# Side-chain substitutions in an antibody Fv against a putative Desulfovibrio antidote protein

The starting design is an antibody Fv set against helices and loops of a putative addiction module antidote protein from Desulfovibrio sp. An276. No binding was measured; all structures and outcomes are computed predictions.

Target: MCKVMKQLAVLDMADLLENEEIMAGYLSEIVATGDSDLVLSAICDIVRAKGMAAIASEAGLSREALDAALSPGAPPDLALVLQLLRAFGLKLLVAPA

Starting design: VH: EVQLQQSGAELVRPGALVKLSCKASGFTFELPFMHWVKQRPEQGLELIGWIFVGVGYTIYDPKFQDKASITADTSSNTAYLQLSSLTSEDTAVYYCARSLFFTSLYWGQGTTLTVSS VL: DIKMTQSPSSMSASLGESVTITCKASRDIDDLLSWYQQKPWKSPKTLIYYADKLVDGVPSRFSGSGSGQDYSLTISSLESDDTATYYCLQNLVLPQTFGSGTKLELK

Structure prediction before any mutation:
Amino acid sequence: MCKVMKQLAVLDMADLLENEEIMAGYLSEIVATGDSDLVLSAICDIVRAKGMAAIASEAGLSREALDAALSPGAPPDLALVLQLLRAFGLKLLVAPA
Amino acid sequence: EVQLQQSGAELVRPGALVKLSCKASGFTFELPFMHWVKQRPEQGLELIGWIFVGVGYTIYDPKFQDKASITADTSSNTAYLQLSSLTSEDTAVYYCARSLFFTSLYWGQGTTLTVSS
Amino acid sequence: DIKMTQSPSSMSASLGESVTITCKASRDIDDLLSWYQQKPWKSPKTLIYYADKLVDGVPSRFSGSGSGQDYSLTISSLESDDTATYYCLQNLVLPQTFGSGTKLELK
């Protein structure tokens, strides 16, 4: 099951991530916190917004592999994150703090 | 750097309407939640509501549903809190804050509103 | 509504001591609890989110703990700069509710 940090009960972030520009900004803000739990949760929000099946297909992964890698307790996997960013239509840029 | 600059103190009469502002800089204004908090000395802190600026989605605390209107203007990077039908109970300091995952990481300096008959 | 019972309402402590402030929620809030510090005449500052996650830039002598209904903020190695009022906030349901605050003064 996709890892999602709990949120205010009336809110589902996937419903607010309407386009790639919002997704990119959202994920960028979360990455800036340095909190890997929040980063994985934000990735899960984007996967739910775009659809698990569609993202697995775009990333060249089985649904089972993607689901397992995003489960609670799964270790962070940088290669997977980069694969998913590509599947989301996003790229990673770095800038000085 | 992230900055939230709030409008100046207001002195208004009961029954009036006031619009407080919170100008943001140092981040992409469309992306985070902005929220407003009311503070009275004897009542502590009370959350008013939230706006997800990118889509204009607002969530109000039920206590403020009929009192407050939260809006944002992306062309000026400014969030607004409008308070209507003012009474002495609305006398307070009002804070805006930028939040991420419901953490209020950056706070404005506060705006003092005084409702005086 | 979820009631947040914060205690103590005020306390005095000496430099270098460790203190613990508690908040009890009227029901399970799933670690959706934040801690705030407010110094006199200043806006609040967020210390802790998700019960135990320290905001970047906040000294590690601040720590949060707890789960379910019972949460604590611990401040170790107290410094004079820690004189402030501390608040908890539950972020699970509307209306979101702050604790009543704990005023901490250094002797």

Numbering runs sequentially along each chain. Binder residues are labeled heavy or light, and unlabeled residues belong to the target.

Heavy CDR-H1 and CDR-H2 cover a largely nonpolar patch around Leu11, Met13, Leu16 and Ile22, while CDR-H3 reaches Tyr26, Glu29, Ile30 and Leu38. The light chain meets the loop from Met5 to Ala9 and the acidic Asp35 and Asp37. Each design is built on, and compared with, the best so far, called the template.

## Heavy Thr28Ile/Phe101Met

Heavy Thr28 in CDR-H1 grazes Glu29, and heavy Phe101 in CDR-H3 packs against Tyr26, Ile30 and Leu38. In this variant, the predicted hold on the target is essentially unchanged, and the template stays. Heavy Ile28 remains peripheral, while heavy Met101 keeps those contacts and reaches Gln7, suggesting that a long nonpolar chain can replace the ring.

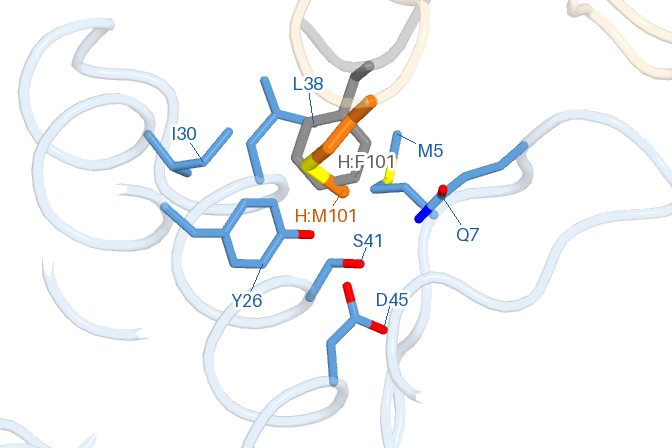
Heavy Phe101Met near target Tyr26, Ile30 and Leu38, with the old side chain gray, the new one orange and target residues blue. In every panel, a dashed line is a polar contact in that particular model; the text counts only contacts that most of the models share.

## Heavy Phe33Asn/light Tyr49Leu

Heavy Phe33 lies against Leu11, Met13 and Leu16; light framework Tyr49 hydrogen-bonds to Asp35 and touches Leu38. With both substitutions, predicted binding weakens sharply, and no reliable pose emerges. A polar amide facing a hydrophobic patch and the loss of a hydroxyl are both plausible causes.

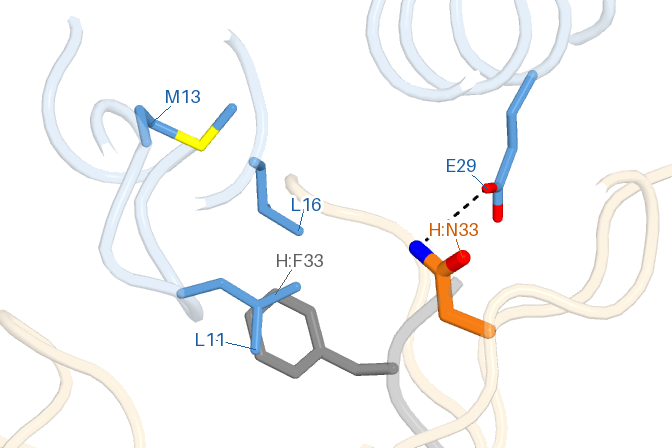
Heavy Phe33Asn beside target Leu11, Met13 and Leu16.

## Heavy Phe52Tyr

Heavy Phe52 in CDR-H2 rests on Leu16 and Ile22. Given tyrosine here, the binder is predicted to bind about as well, so the template is retained. The new residue hydrogen-bonds to the Leu16 backbone, a gain perhaps offset by the packing lost on Ile22 and at neighboring CDR-H2 residues.

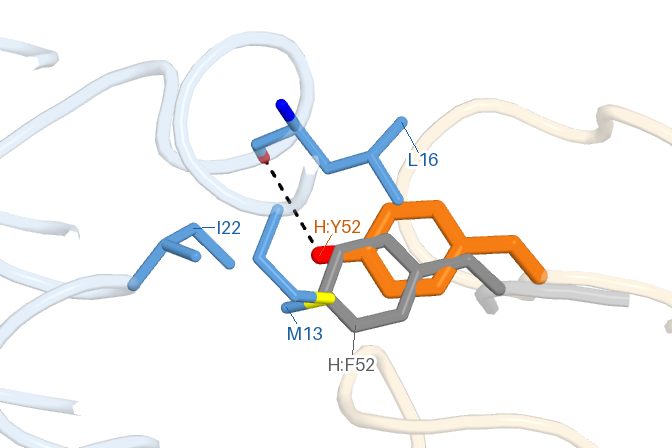
Heavy Phe52Tyr beside target Met13, Leu16 and Ile22.

## Light Lys53Ser

Light Lys53 in CDR-L2 forms salt bridges with Asp35 and Asp37. Our model suggests that serine greatly hinders recognition, leaving the binder's placement uncertain. A short, neutral side chain presumably cannot complement these carboxylates.

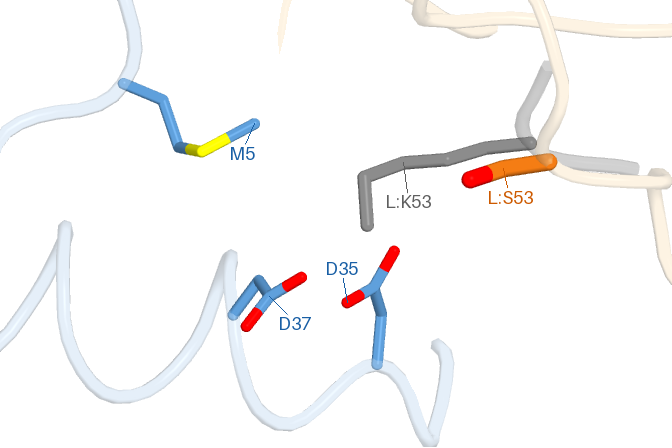
Light Lys53Ser overlaid on the template's pose, near target Asp35 and Asp37.

## Light Asp30Glu

Light Asp30 in CDR-L1 packs against Lys6 and pairs with its charge. The predicted effect of glutamate on binding is neutral, and it is not adopted. The salt bridge survives without the packing, so charge appears to matter more than length.

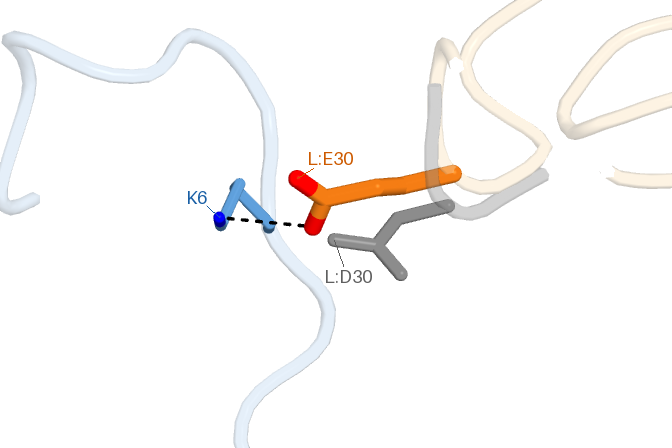
Light Asp30Glu beside target Lys6.

## Heavy Phe52Trp/Phe102Glu

Heavy Phe52 contacts Leu16 and Ile22, and heavy Phe102 in CDR-H3 covers Gln7 and Leu8. The model suggests that this pair loosens binding greatly, with no dependable pose. The larger indole may crowd its site, or the carboxylate may be poorly accommodated against Leu8.

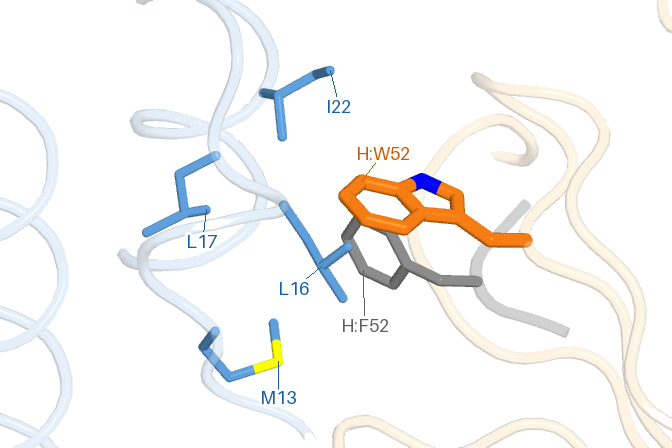
Heavy Phe52Trp near target Met13, Leu16 and Ile22.

## Light Asn91Pro/Leu92Tyr

In CDR-L3, light Asn91 skims Gln7 and Leu8, and light Leu92 makes a backbone hydrogen bond with Ala9. In this variant, the predicted hold is stronger, and it becomes the template. Light Tyr92 keeps that bond and adds packing on Lys6 and Ala9. Light Pro91 hardly meets the target but may stiffen the loop; their contributions are not separated.

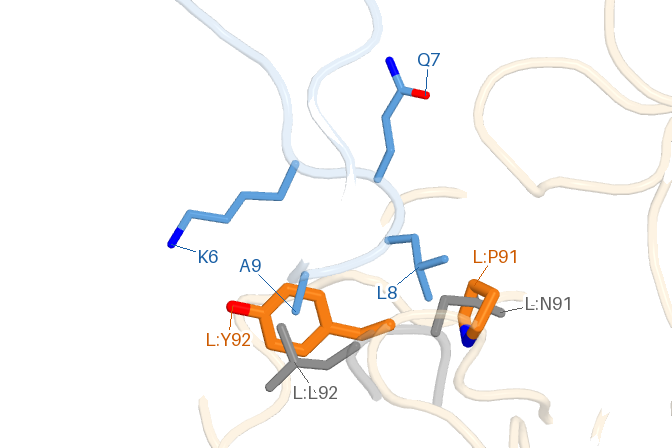
Light Asn91Pro/Leu92Tyr along target Lys6, Gln7, Leu8 and Ala9.

## Light Lys53Asn

Light Lys53 still pairs with Asp35 and Asp37. With asparagine, predicted binding weakens. The amide finds no stable contact, and the salt bridges of heavy Arg98 and light Asp30 also disappear. As with serine, polarity seems an inadequate replacement for a long, charged side chain.

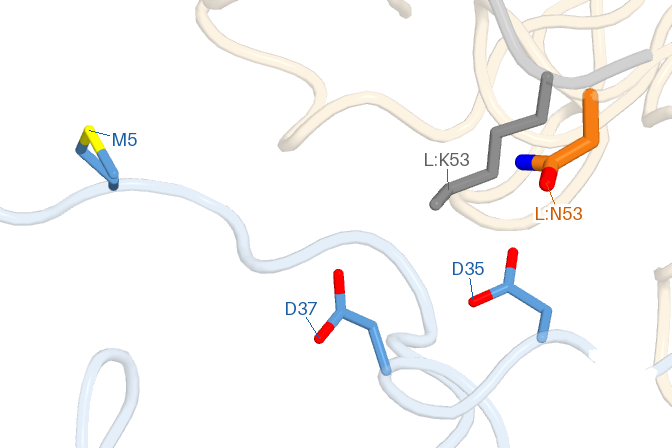
Light Lys53Asn near target Met5, Asp35 and Asp37.

## Heavy Leu31Val

Heavy Leu31 in CDR-H1 lies on the helix bearing Ile22, Gly25 and Glu29. Given valine, the binder is predicted to bind better, and this design becomes the template. Heavy Val31 trades Glu29 for Tyr26, heavy Thr28 now hydrogen-bonds to Glu29, and heavy Phe52 reaches Met13. The shorter side chain may let the loop settle closer to the helix.

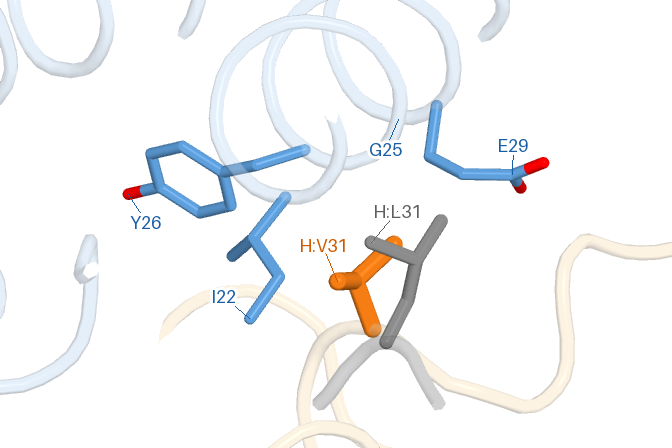
Heavy Leu31Val against target Ile22, Gly25, Tyr26 and Glu29.

## Light Tyr49Arg/Val93Gln

Light Tyr49 engages Asp35 and Leu38, while light Val93 in CDR-L3 only brushes Leu8 and Ala9. Our model suggests that the pair hinders recognition. Light Arg49 bridges to Asp35, but light Lys53 loses its salt bridges, so the positive charges may compete. Light Gln93 stays marginal, although its influence cannot be excluded.

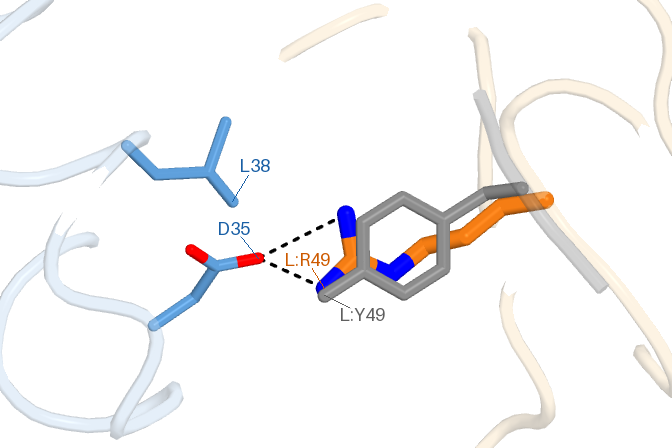
Light Tyr49Arg beside target Asp35 and Leu38.

## Heavy Leu100Val/light Val93Pro

Heavy Leu100 in CDR-H3 packs against Ile30, and light Val93 sits at the edge of Leu8 and Ala9. The predicted effect on binding is strongly detrimental. Both new residues gain packing, heavy Val100 on Tyr26 and Glu29 and light Pro93 on Leu8 and Ala9, while heavy Thr28 releases Glu29. These contacts do not readily explain so large a decline.

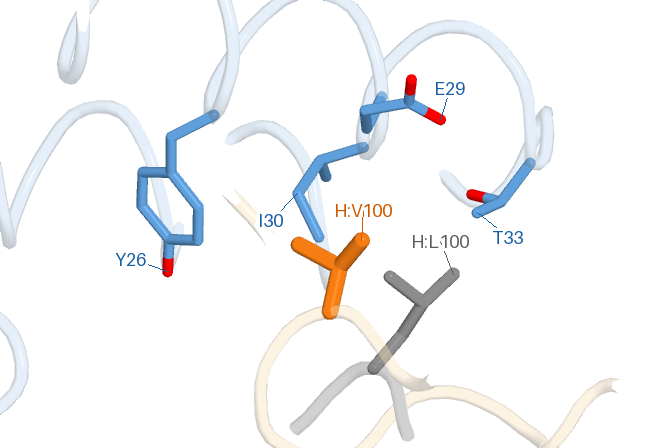
Heavy Leu100Val near target Tyr26, Glu29 and Ile30.

## Heavy Val55Thr/light Val55Met

Heavy Val55 in CDR-H2 touches Glu18; light Val55 in CDR-L2 has no persistent contact. The modeled complex suggests little change in binding, and the template stands. Heavy Thr55, similar in shape to valine, keeps the Glu18 contact, and light Met55 remains outside the interface.

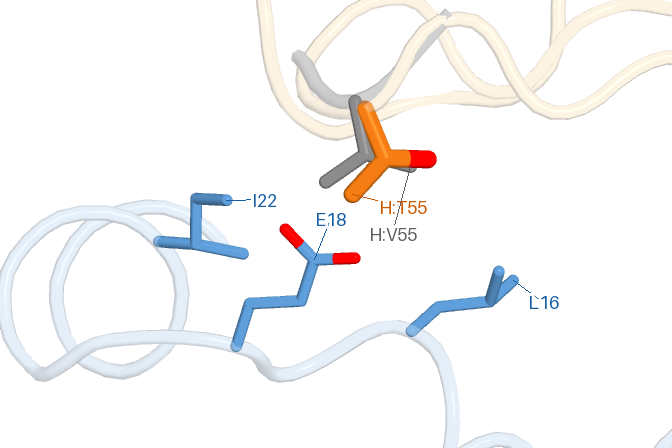
Heavy Val55Thr near target Leu16, Glu18 and Ile22.

## Heavy Phe101Gly/light Val93Glu

Heavy Phe101 now spans Gln7, Ile30, Leu38 and Ser41, while light Val93 remains peripheral. In this variant, the predicted hold is weaker. Heavy Gly101 makes no lasting contact, light Glu93 only grazes Leu8, and heavy Thr28 loses Glu29. The vacated hydrophobic site is a likely contributor.

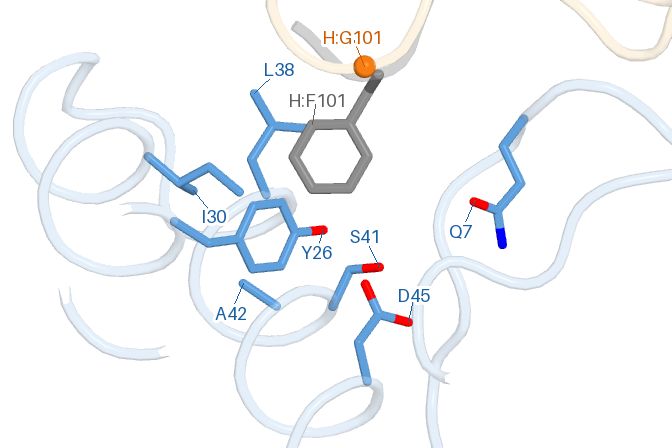
Heavy Phe101Gly near target Gln7, Ile30, Leu38 and Ser41.

## Heavy Gly54Ala/Phe102Met

Heavy Gly54 in CDR-H2 scarcely reaches Ile22, and heavy Phe102 covers Gln7, Leu8 and Leu11. With both substitutions, predicted binding improves, giving a new template. Heavy Ala54 packs on Ile22, and heavy Met102 keeps Gln7 and Leu8 but leaves Leu11. The added methyl may fill a gap, or the flexible methionine may fit more easily.

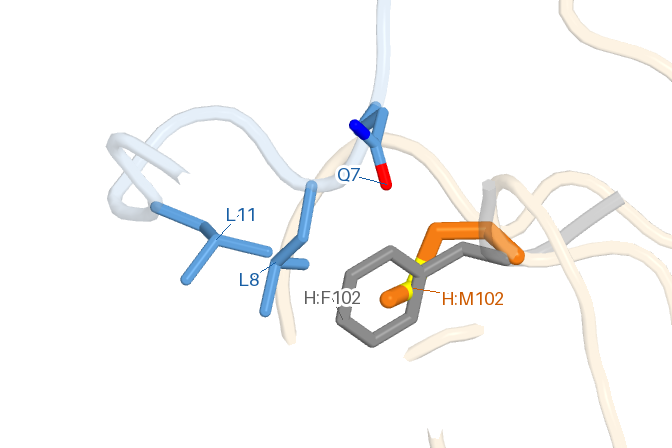
Heavy Phe102Met beside target Gln7, Leu8 and Leu11.

## Light Tyr50Phe

Light Tyr50 in CDR-L2 packs on Met5, Lys6 and Leu38 and hydrogen-bonds to the Lys6 backbone. Given phenylalanine, the binder is expected to bind worse. The ring retains only Leu38, and heavy Phe101 loses Met5 and Gln7. The hydroxyl therefore appears to anchor this target loop.

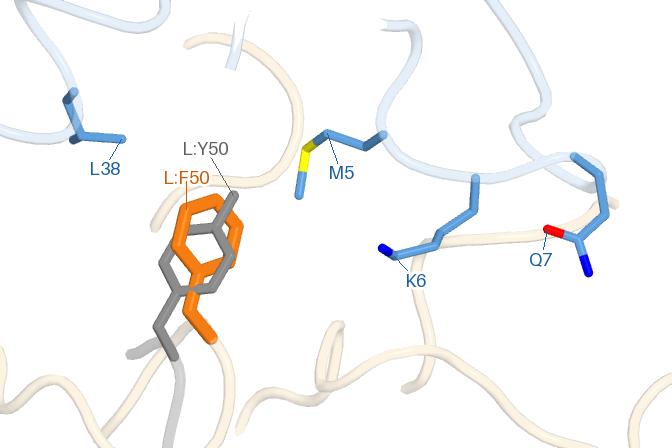
Light Tyr50Phe near target Met5, Lys6 and Leu38.

## Heavy Phe52Arg/light Pro91Ile

Heavy Phe52 sits among Met13, Leu16 and Ile22, and light Pro91 makes only glancing contact with Leu8. Our model suggests that the pair severely hinders recognition, and it cannot place the binder with confidence. A charge in this nonpolar patch is plausibly costly, though CDR-L3 may also be disturbed.

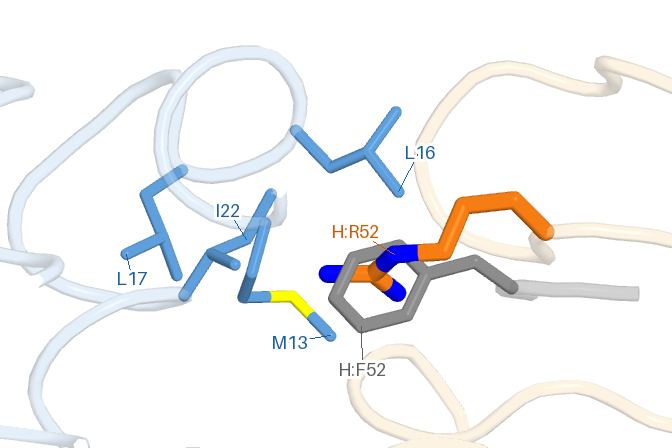
Heavy Phe52Arg near target Met13, Leu16 and Ile22.

## Heavy Phe101Gly/light Pro91His

Heavy Phe101 contacts Met5, Gln7, Ile30, Leu38 and Ser41; light Pro91 borders Leu8. The predicted effect on binding is detrimental. Light His91 hydrogen-bonds to the Gln7 backbone, but heavy Gly101 merely brushes Gln7, and light Asp30 loses Lys6. The new bond apparently does not repay these losses.

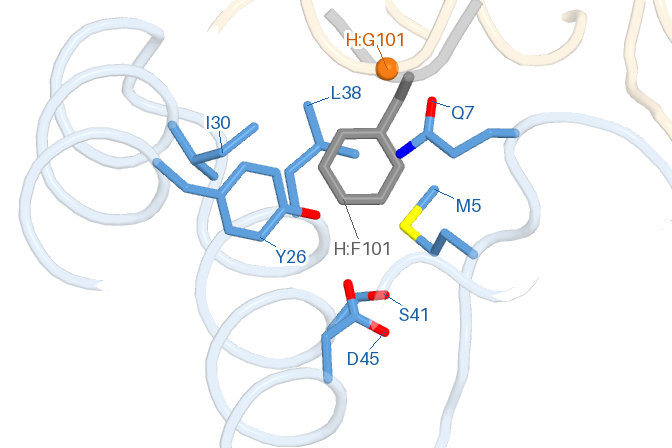
Heavy Phe101Gly near target Met5, Gln7, Ile30 and Leu38.

## Heavy Val55Thr/Phe101Gly

Heavy Val55 touches Glu18, and heavy Phe101 fills the site between Met5, Gln7, Ile30, Leu38 and Ser41. The modeled complex suggests that this pair loosens binding. Heavy Thr55 keeps Glu18, whereas heavy Gly101 leaves its site largely empty. Because heavy Val55Thr was tolerated earlier, glycine is the probable cause.

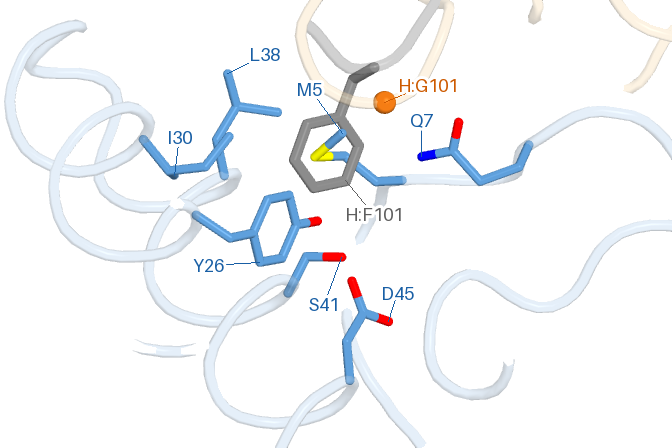
Heavy Phe101Gly near target Tyr26, Ile30, Leu38 and Ser41.

## What the target wants from a binder

The best design carries heavy Leu31Val/Gly54Ala/Phe102Met and light Asn91Pro/Leu92Tyr. It is predicted to bind far better than the starting design, with a confidently modeled interface.

Final design: VH: EVQLQQSGAELVRPGALVKLSCKASGFTFEVPFMHWVKQRPEQGLELIGWIFVAVGYTIYDPKFQDKASITADTSSNTAYLQLSSLTSEDTAVYYCARSLFMTSLYWGQGTTLTVSS VL: DIKMTQSPSSMSASLGESVTITCKASRDIDDLLSWYQQKPWKSPKTLIYYADKLVDGVPSRFSGSGSGQDYSLTISSLESDDTATYYCLQPYVLPQTFGSGTKLELK

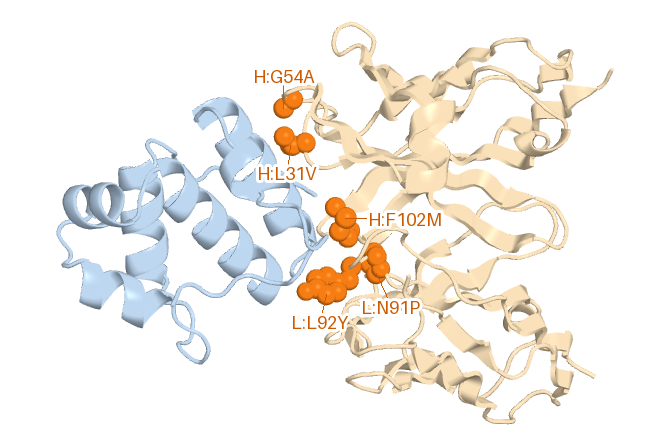
The final complex, with the target pale blue, the binder pale orange and side chains that differ from the start as orange spheres.

The predictions favor aromatic rings at heavy 33 and 52 over the Leu16 patch, and a large nonpolar side chain, phenylalanine or methionine, at heavy 101 against Ile30 and Leu38. Along the Ile22 helix they favor compact residues: valine at heavy 31 and, on paired evidence, alanine at heavy 54. Heavy 102 accepts a nonpolar side chain against Gln7 and Leu8.

On the light chain, they favor lysine at 53 for Asp35 and Asp37, tyrosine at 50 for the Lys6 backbone, an acid at 30 for the Lys6 charge, and proline with tyrosine at 91 and 92.

They argue against neutralizing light 53, removing the hydroxyl of light 50, or reducing heavy 101 to glycine. Less certainly, since these changes came in pairs, they disfavor charged or strongly polar residues at heavy 33, 52 and 102, tryptophan at heavy 52, valine at heavy 100, and replacing light Tyr49 or Val93.